Side-chain swaps in a minibinder against a bacterial permease

The target is a permease from Enterobacteriaceae.

Target sequence: MNASSIIHALPLLIVLLSGCHSTQSQQSSGLTRSLSASEQTQQQTEQQRVASEQERLNTCRQALESLKEVNPQQATKLSSDFTALINAASQYNTVRNKVAEPTKKGIDSMYQFKSIKLCADIEKELIDSLVKRGDNIKP

Starting binder sequence: NPKKPTEEEKKEYSEPPPFLVPLLAQSDDPKFLKRYLKEVKGYGEESEIVRTAIKLIKKRLKELA

Modelled complex:
């Protein structure tokens, strides 16, 4: 009597085939028009970063302009902070090519963080200003 | 035929940092934007980042005009 006549070893193969099909083959074979894939990925990553930053900063500026309508004192303060950030980044840009590579990466990341935080502060002030008008907020 | 960075190739390799382009292009100062536009053009318009920066800076200058 074959106690192991119930052979269920094949179910695991089916699962593995499904996993392999979806995870690896799309990344390696779809992109592996080889020589161009490496250069394409580098170019696309830079373009995606610029496009993402442009969109984020456009949204940020729109929020700042909206804040001028509902809280001009805070809008003036945050516009001054934005100008100061740009001025500091401009000074850094002037000397950036004289900075060591690890320090350059650190300072680049710091300005990215500061711009993200400032834009979050602007959007928070817009929300707070609309909420502070309180029970009469009409979207 | 050295691919190594000579002084001229160091200048050619010096593209504007992609992150700083959108940030600096948000300026409200037309004098700064005109200086930045000249700097960005100095990198050479072969780069897509440079062409994008020129477009952003010119658009911003128009908004401020």
């Amino acid at each position: 009597m074959n106690a192991s006549s119930i052979i269920h070893a094949l179910p695991l193969l089916i699962v593995l085939l499904s996993g392999c099909h979806s995870t690896q083959s799309q990344q390696s074979s779809g992109l592996t028009r080889s020589l161009s894939a490496s250069e394409q990925t580098q170019q696309q990553t830079e373009q995606q970063r610029v496009a993402s930053e442009q969109e984020r900063l456009n949204t940020c500026r729109q929020a700042l302009e909206s804040l001028k309508e509902v809280n001009p004192q805070q809008a003036t303060k945050l516009s001054s902070d934005f100008t100061a950030l740009i001025n500091a980044a401009s000074q850094y840009n002037t000397v950036r090519n004289k900075v060591a590579e690890p320090t350059k990466k650190g300072i680049d990341s710091m300005y990215q963080f500061k711009s993200i935080k400032l834009c979050a502060d602007i959007e928070k002030e817009l929300i707070d200003s609309l909420v502070k008008r309180g029970d009469n907020i009409k979207p | 035929n050295p691919k190594k960075p000579t002084e001229e190739e160091k200048k050619e390799y010096s593209e504007p940092p992609p992150f700083l382009v959108p940030l600096l292009a948000q300026s409200d100062d037309p004098k700064f934007l005109k200086r930045y536009l000249k700097e960005v053009k100095g990198y050479g318009e072969e780069s897509e980042i440079v062409r994008t920066a020129i477009k952003l800076i010119k658009k911003r200058l128009k908004e401020l005009a």

All structures and binding changes described here are predicted, not measured.

In the first round, swapping the binder's Glu39 to Asn, Glu48 to Asp and Arg60 to Ala is predicted to disfavor binding. Position 39, in helix 2, loses its hydrogen bond to target Asn93. In helix 3, position 48 moves from target Gln47 to Gln43, and Ala60 removes a positive charge near target Arg61. The lost bond may outweigh any relief of repulsion, though the swaps are not tested separately. The starting design remains the template, the best design so far, on which each round builds.

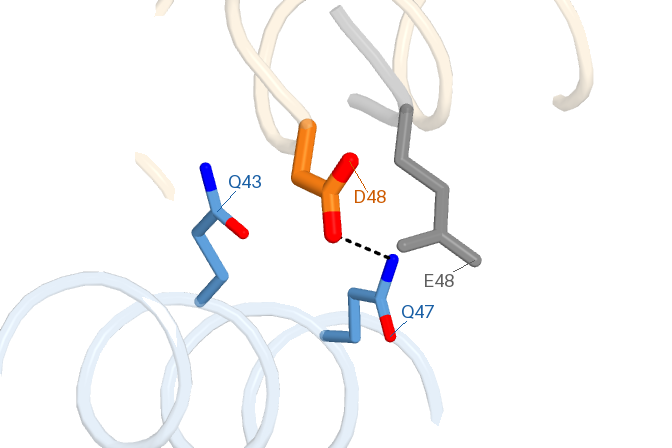
Binder Glu48 to Asp beside target Gln43 and Gln47, with the old side chain gray, the new one orange and target residues blue. Here and below, any dashes link polar atoms that lie close in one sampled model; the text follows the consensus of the predictions, so the two can differ.

Round two changes Pro22 to Thr in binder helix 1, with a roughly neutral predicted effect. Proline rests against target Glu53 and Gln54, while threonine keeps only Glu53. Elsewhere, binder Leu20 leaves target Asn93, but binder Pro18 and Thr52 reach target Arg49 and Val50, respectively, perhaps in compensation. The template stays.

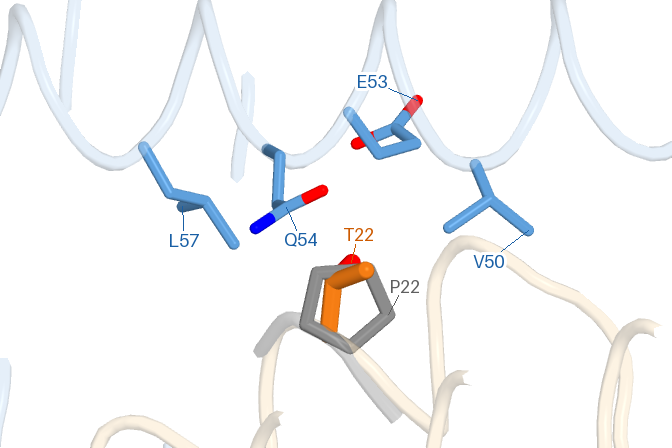
Binder Pro22 to Thr, with target Val50, Glu53, Gln54 and Leu57.

Given Leu20 to Asp in binder helix 1, the model expects greatly diminished binding. Leucine lies against target Tyr92 and Asn93. With aspartate, the binder docks differently, and the new side chain only grazes target Ser52 and Gln112. Burying a charge where leucine sat is probably too costly, and the swap is dropped.

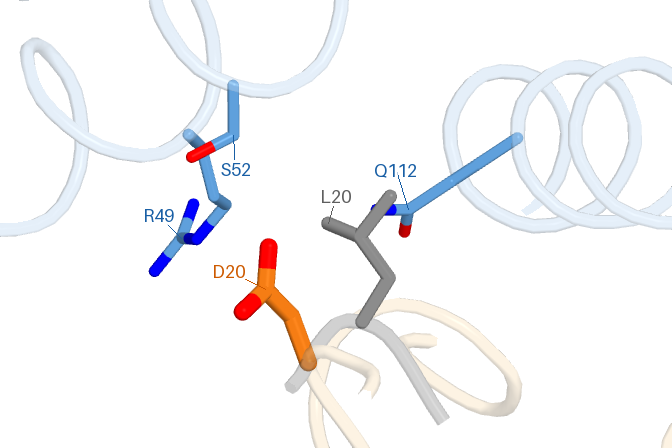
Binder Leu20 to Asp near target Arg49, Ser52 and Gln112, with the old binder overlaid on the new pose.

Swapping Gln26 to Asp, also in binder helix 1, is predicted to weaken binding. Glutamine contacts target Leu57, Arg61 and Phe82 and hydrogen bonds to Asn58 and Arg61. The shorter aspartate offers only a salt bridge to Arg61, apparently too little to replace that network. The template keeps Gln26.

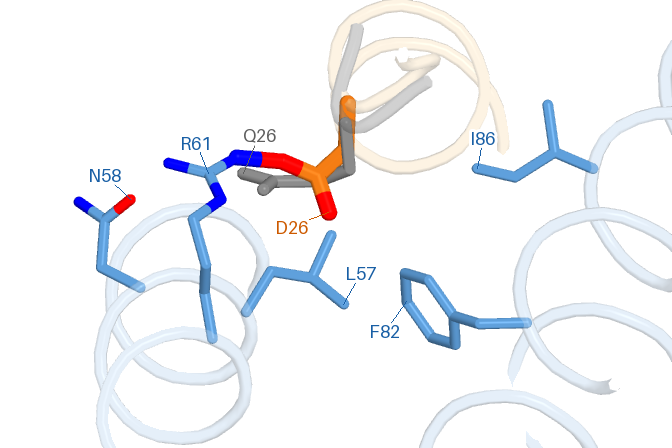
Binder Gln26 to Asp, with target Leu57, Asn58, Arg61 and Phe82.

For the binder swaps Leu23 to Met, Glu39 to Leu and Leu56 to Val, the computed effect is unfavorable. In helix 1, Met23 presses against target Leu85 and Ile86, which leucine only brushed. However, Leu39 cannot hydrogen bond to target Asn93, and Val56 in helix 3 hardly reaches target Gln54. The binder shifts, gaining some contacts early in helix 1 but pulling its Leu24 off target Ala89, Ser90 and Asn93. Closer packing in one place seems to come at a cost elsewhere, and the set is discarded.

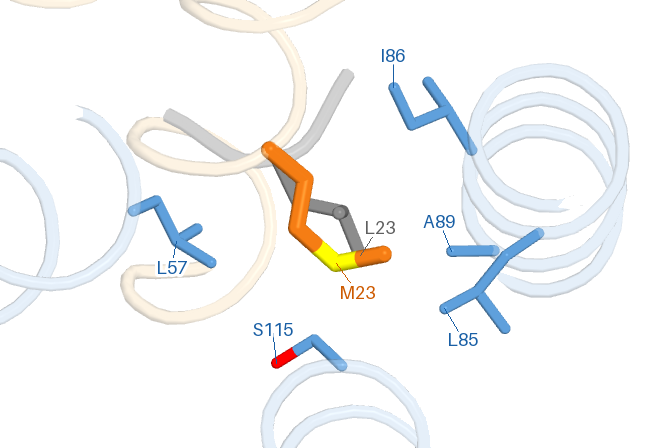
Binder Leu23 to Met, with target Leu57, Leu85, Ile86 and Ala89.

With binder Leu20 changed to Phe, the model expects diminished binding. The ring retains target Tyr92 and Asn93 and adds Tyr111, so the contacts alone do not explain the decline. A bulky, rigid ring may fit less comfortably here, and leucine stays.

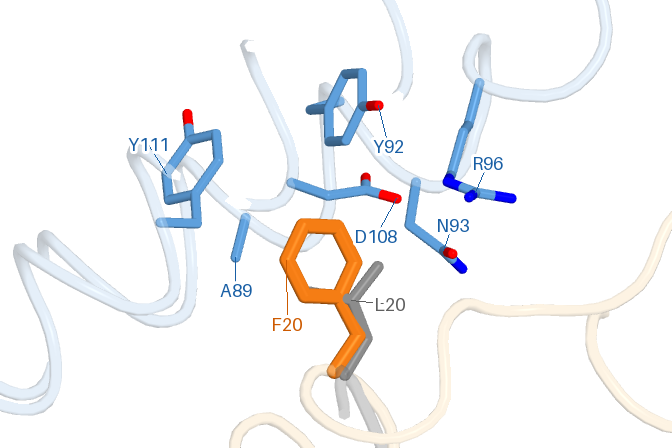
Binder Leu20 to Phe, with target Tyr92, Asn93 and Tyr111.

In round seven, Leu24 to Ser in binder helix 1 is predicted to disfavor binding strongly. Leucine covers target Ala89, Ser90 and Asn93, whereas the serine variant cannot be placed on the target with confidence. This suggests that Leu24 is a hydrophobic anchor that a small polar side chain cannot replace. The template is unchanged.

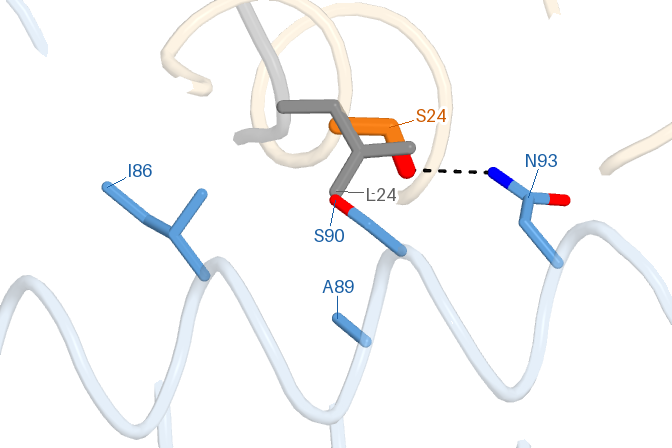
Binder Leu24 to Ser, with target Ile86, Ala89, Ser90 and Asn93.

The predicted effect of binder Leu20 to Ile is essentially nil. Isoleucine holds target Tyr92 and trades Asn93 for Tyr111. Taken with the aspartate and phenylalanine results, this points to a site suited to a medium-sized aliphatic side chain. With no gain, the template retains leucine.

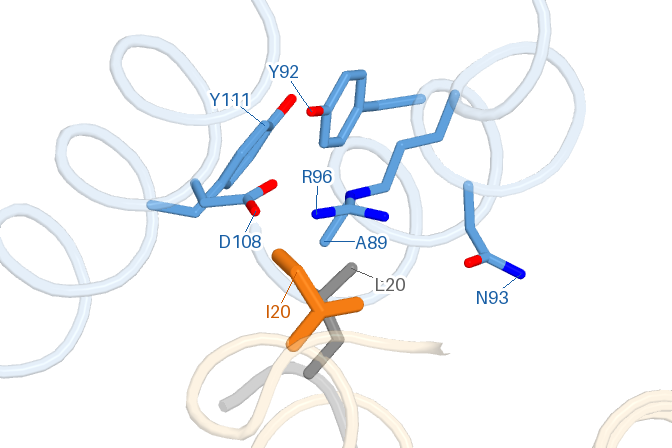
Binder Leu20 to Ile, with target Tyr92, Asn93 and Tyr111.

Given Pro22 to Ile, Glu48 to Gln and Arg60 to Glu in the binder, the model expects much the same binding. Ile22 adds target Val50 and Leu57 to proline's contacts, Gln48 also reaches Val50, and Glu60 turns the repulsion with target Arg61 into a salt bridge. Meanwhile, binder Pro17 moves from target Arg96 to Asp108, and binder Leu20 loses target Asn93. These rearrangements may cancel the apparent gains, and the swaps are not kept.

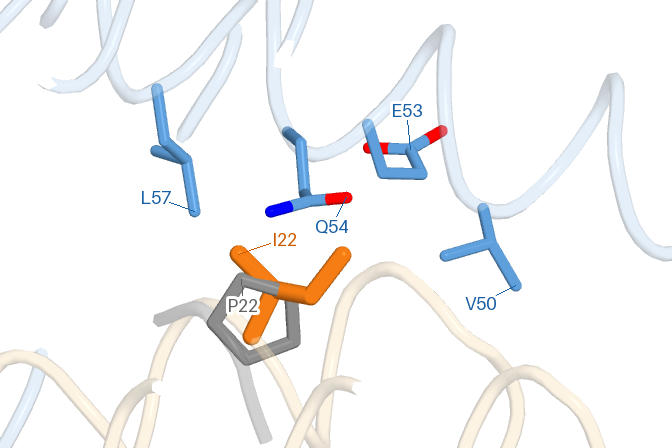
Binder Pro22 to Ile, with target Val50, Glu53, Gln54 and Leu57.

In round ten, the binder swaps Ser27 to Phe, Glu39 to Thr and Thr52 to Tyr are predicted to weaken binding greatly. In the template, loop residue Ser27 skims target Ile86, and Thr52 in helix 3 skims target Val50 and Gln54. Aromatic rings might crowd these spots while Glu39's hydrogen bond is lost, but no reliable docking emerges to show the cause. The template stands.

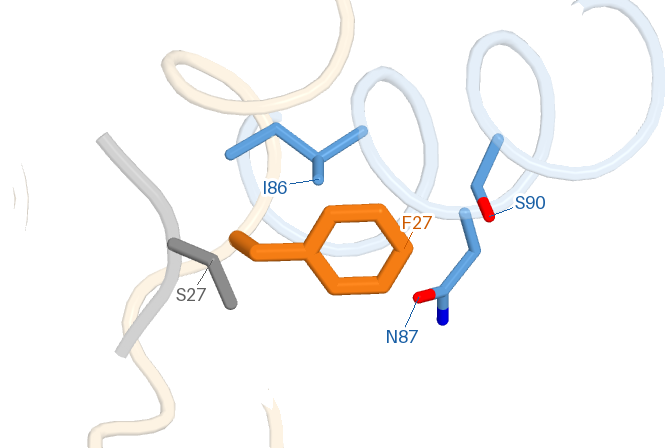
Binder Ser27 to Phe near target Ile86, Asn87 and Ser90, with the variant overlaid on the template's pose.

For binder Ser27 to Tyr, Glu39 to Leu and Leu56 to Gln, the computed effect is strongly unfavorable. The binder's placement is again uncertain. As in round ten, a ring enters position 27 and Glu39 is removed, and this time Leu56, which lay against target Gln54, is replaced by a polar residue. No single swap can be blamed, and none is retained.

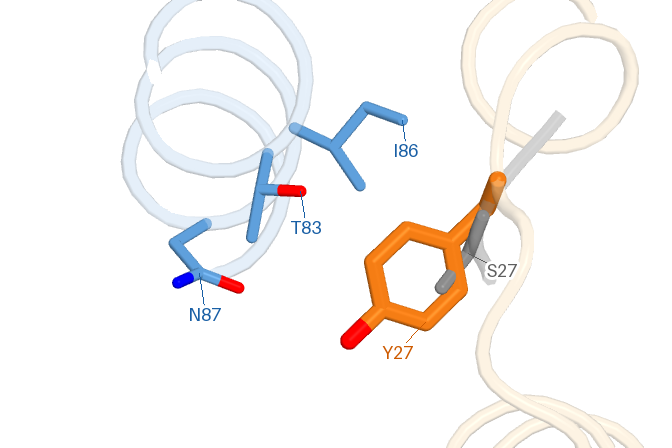
Binder Ser27 to Tyr near target Thr83, Ile86 and Asn87, with the variant overlaid on the template's pose.

Given Phe19 to His, Gln26 to Glu and Glu39 to Val in the binder, the model expects far weaker binding. Position 19, in helix 1, keeps target Gln112 but exchanges Tyr111 for Arg49. Glu26, like Asp26 earlier, makes only a salt bridge to target Arg61, hinting that glutamine's amide matters and that its length alone is not enough. The binder also shifts, and both its position 39 and its Leu20 lose target Asn93. This set is dropped.

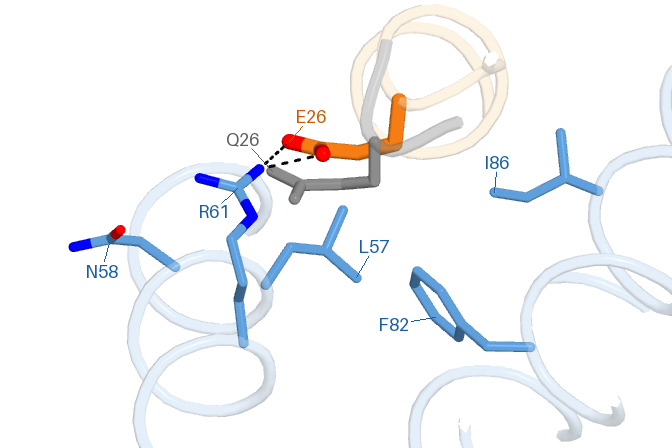
Binder Gln26 to Glu, with target Leu57, Asn58, Arg61 and Phe82.

In round thirteen, swapping binder Phe19 to Val is predicted to favor binding. The ring lay against target Tyr111 and Gln112, whereas valine meets Asp108, and binder Leu23 now settles against target Leu85. A smaller nonpolar side chain may let helix 1 seat more comfortably. This variant becomes the template.

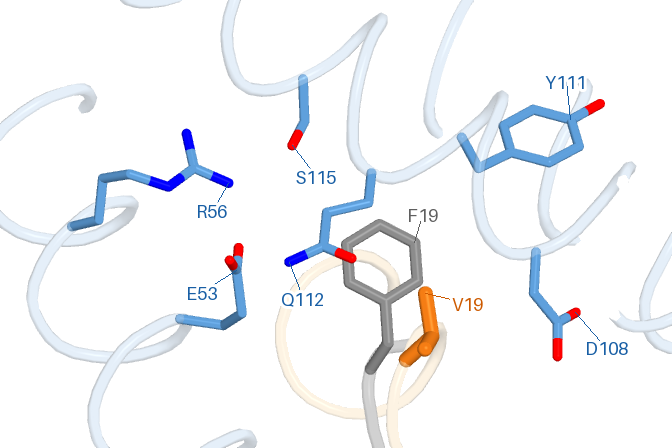
Binder Phe19 to Val, with target Asp108, Tyr111 and Gln112.

The predicted effect of Lys4 to Met, in a binder loop, is negligible. Neither side chain makes lasting contact with the target, which probably explains the indifference. The template keeps Lys4.

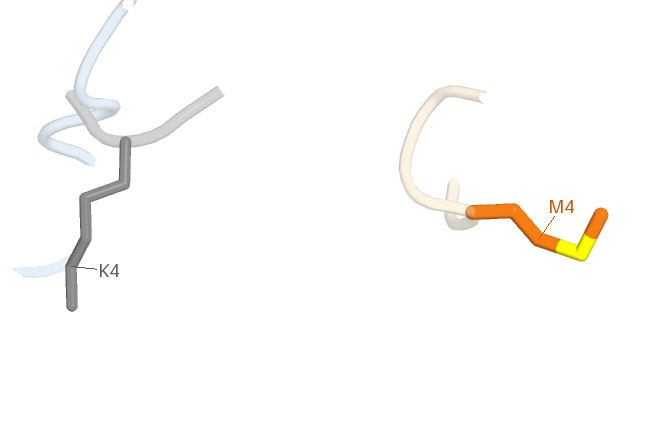
Binder Lys4 to Met, with the old binder overlaid on the new pose and no target residue near enough to draw.

Given Glu12 to Asp, Phe32 to Leu and Glu48 to Val in the binder, the model expects improved binding. Loop position 12 has no steady target contact before or after, and Leu32 in helix 2 preserves the ring's contact with target Ser90. Val48 rests against target Gln47, which the current template's glutamate only grazes, and binder Leu23 moves from target Leu85 to Leu57. Better nonpolar packing is a plausible cause, though no swap is isolated. All three enter the template.

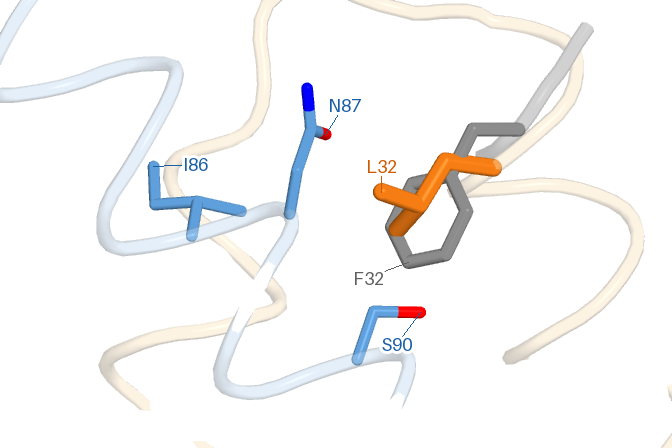
Binder Phe32 to Leu, with target Ile86, Asn87 and Ser90.

Swapping binder Glu8 to Ala, Leu24 to Pro and Lys38 to Arg is predicted to disfavor binding strongly. The model finds no dependable arrangement for the complex. Glu8, in a loop, and Lys38, in helix 2, have no stable target contacts in the template, so suspicion falls on Pro24. It removes the leucine that mattered in round seven and may also distort helix 1. The swaps are discarded.

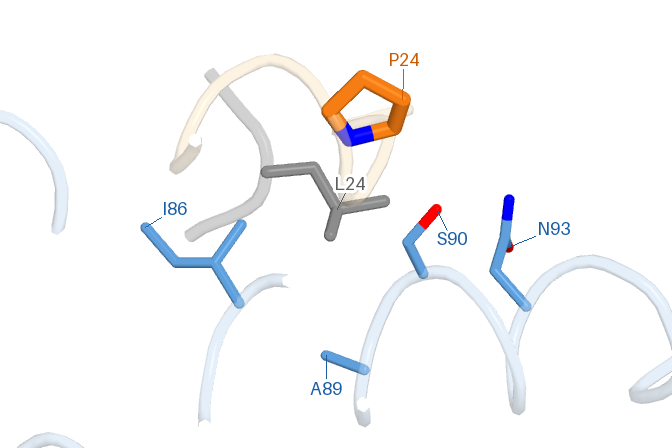
Binder Leu24 to Pro near target Ala89, Ser90 and Asn93, with the variant overlaid on the template's pose.

The best design is the template from round fifteen, carrying Glu12 to Asp, Phe19 to Val, Phe32 to Leu and Glu48 to Val. It is predicted to bind far better than the start, and its interface is modelled with confidence.

Final binder sequence: NPKKPTEEEKKDYSEPPPVLVPLLAQSDDPKLLKRYLKEVKGYGEESVIVRTAIKLIKKRLKELA

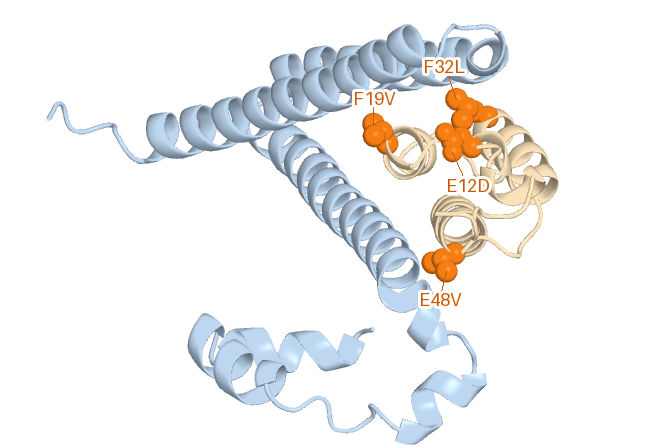
The final complex, with the target pale blue, the binder pale orange and side chains that differ from the start as orange spheres.

Against this target, the predictions favor an interface carried by binder helix 1. They call for a compact nonpolar residue such as valine at position 19, beside target Asp108 and Gln112, and leucine or isoleucine at 20, against target Tyr92. Leucine suits position 24, over target Ala89, Ser90 and Asn93. Glutamine suits 26, where in the final design it contacts target Leu57 and Phe82 and hydrogen bonds to Gln54 and Arg61.

Around this core, binder Leu23 meets target Leu57 and Ile86, and binder Glu63 forms a salt bridge with target Arg61. The binder's Leu32 and Val48 are favored as part of a group. Its Glu39, bonded to target Asn93, seems worth keeping, since every set that removes it fares worse, although it is never changed alone. The predictions discourage acidic residues at binder positions 20 and 26, phenylalanine at 20, serine or proline at 24 and, less certainly, aromatic rings at 27. Extra contacts or a new salt bridge do not by themselves ensure better predicted binding.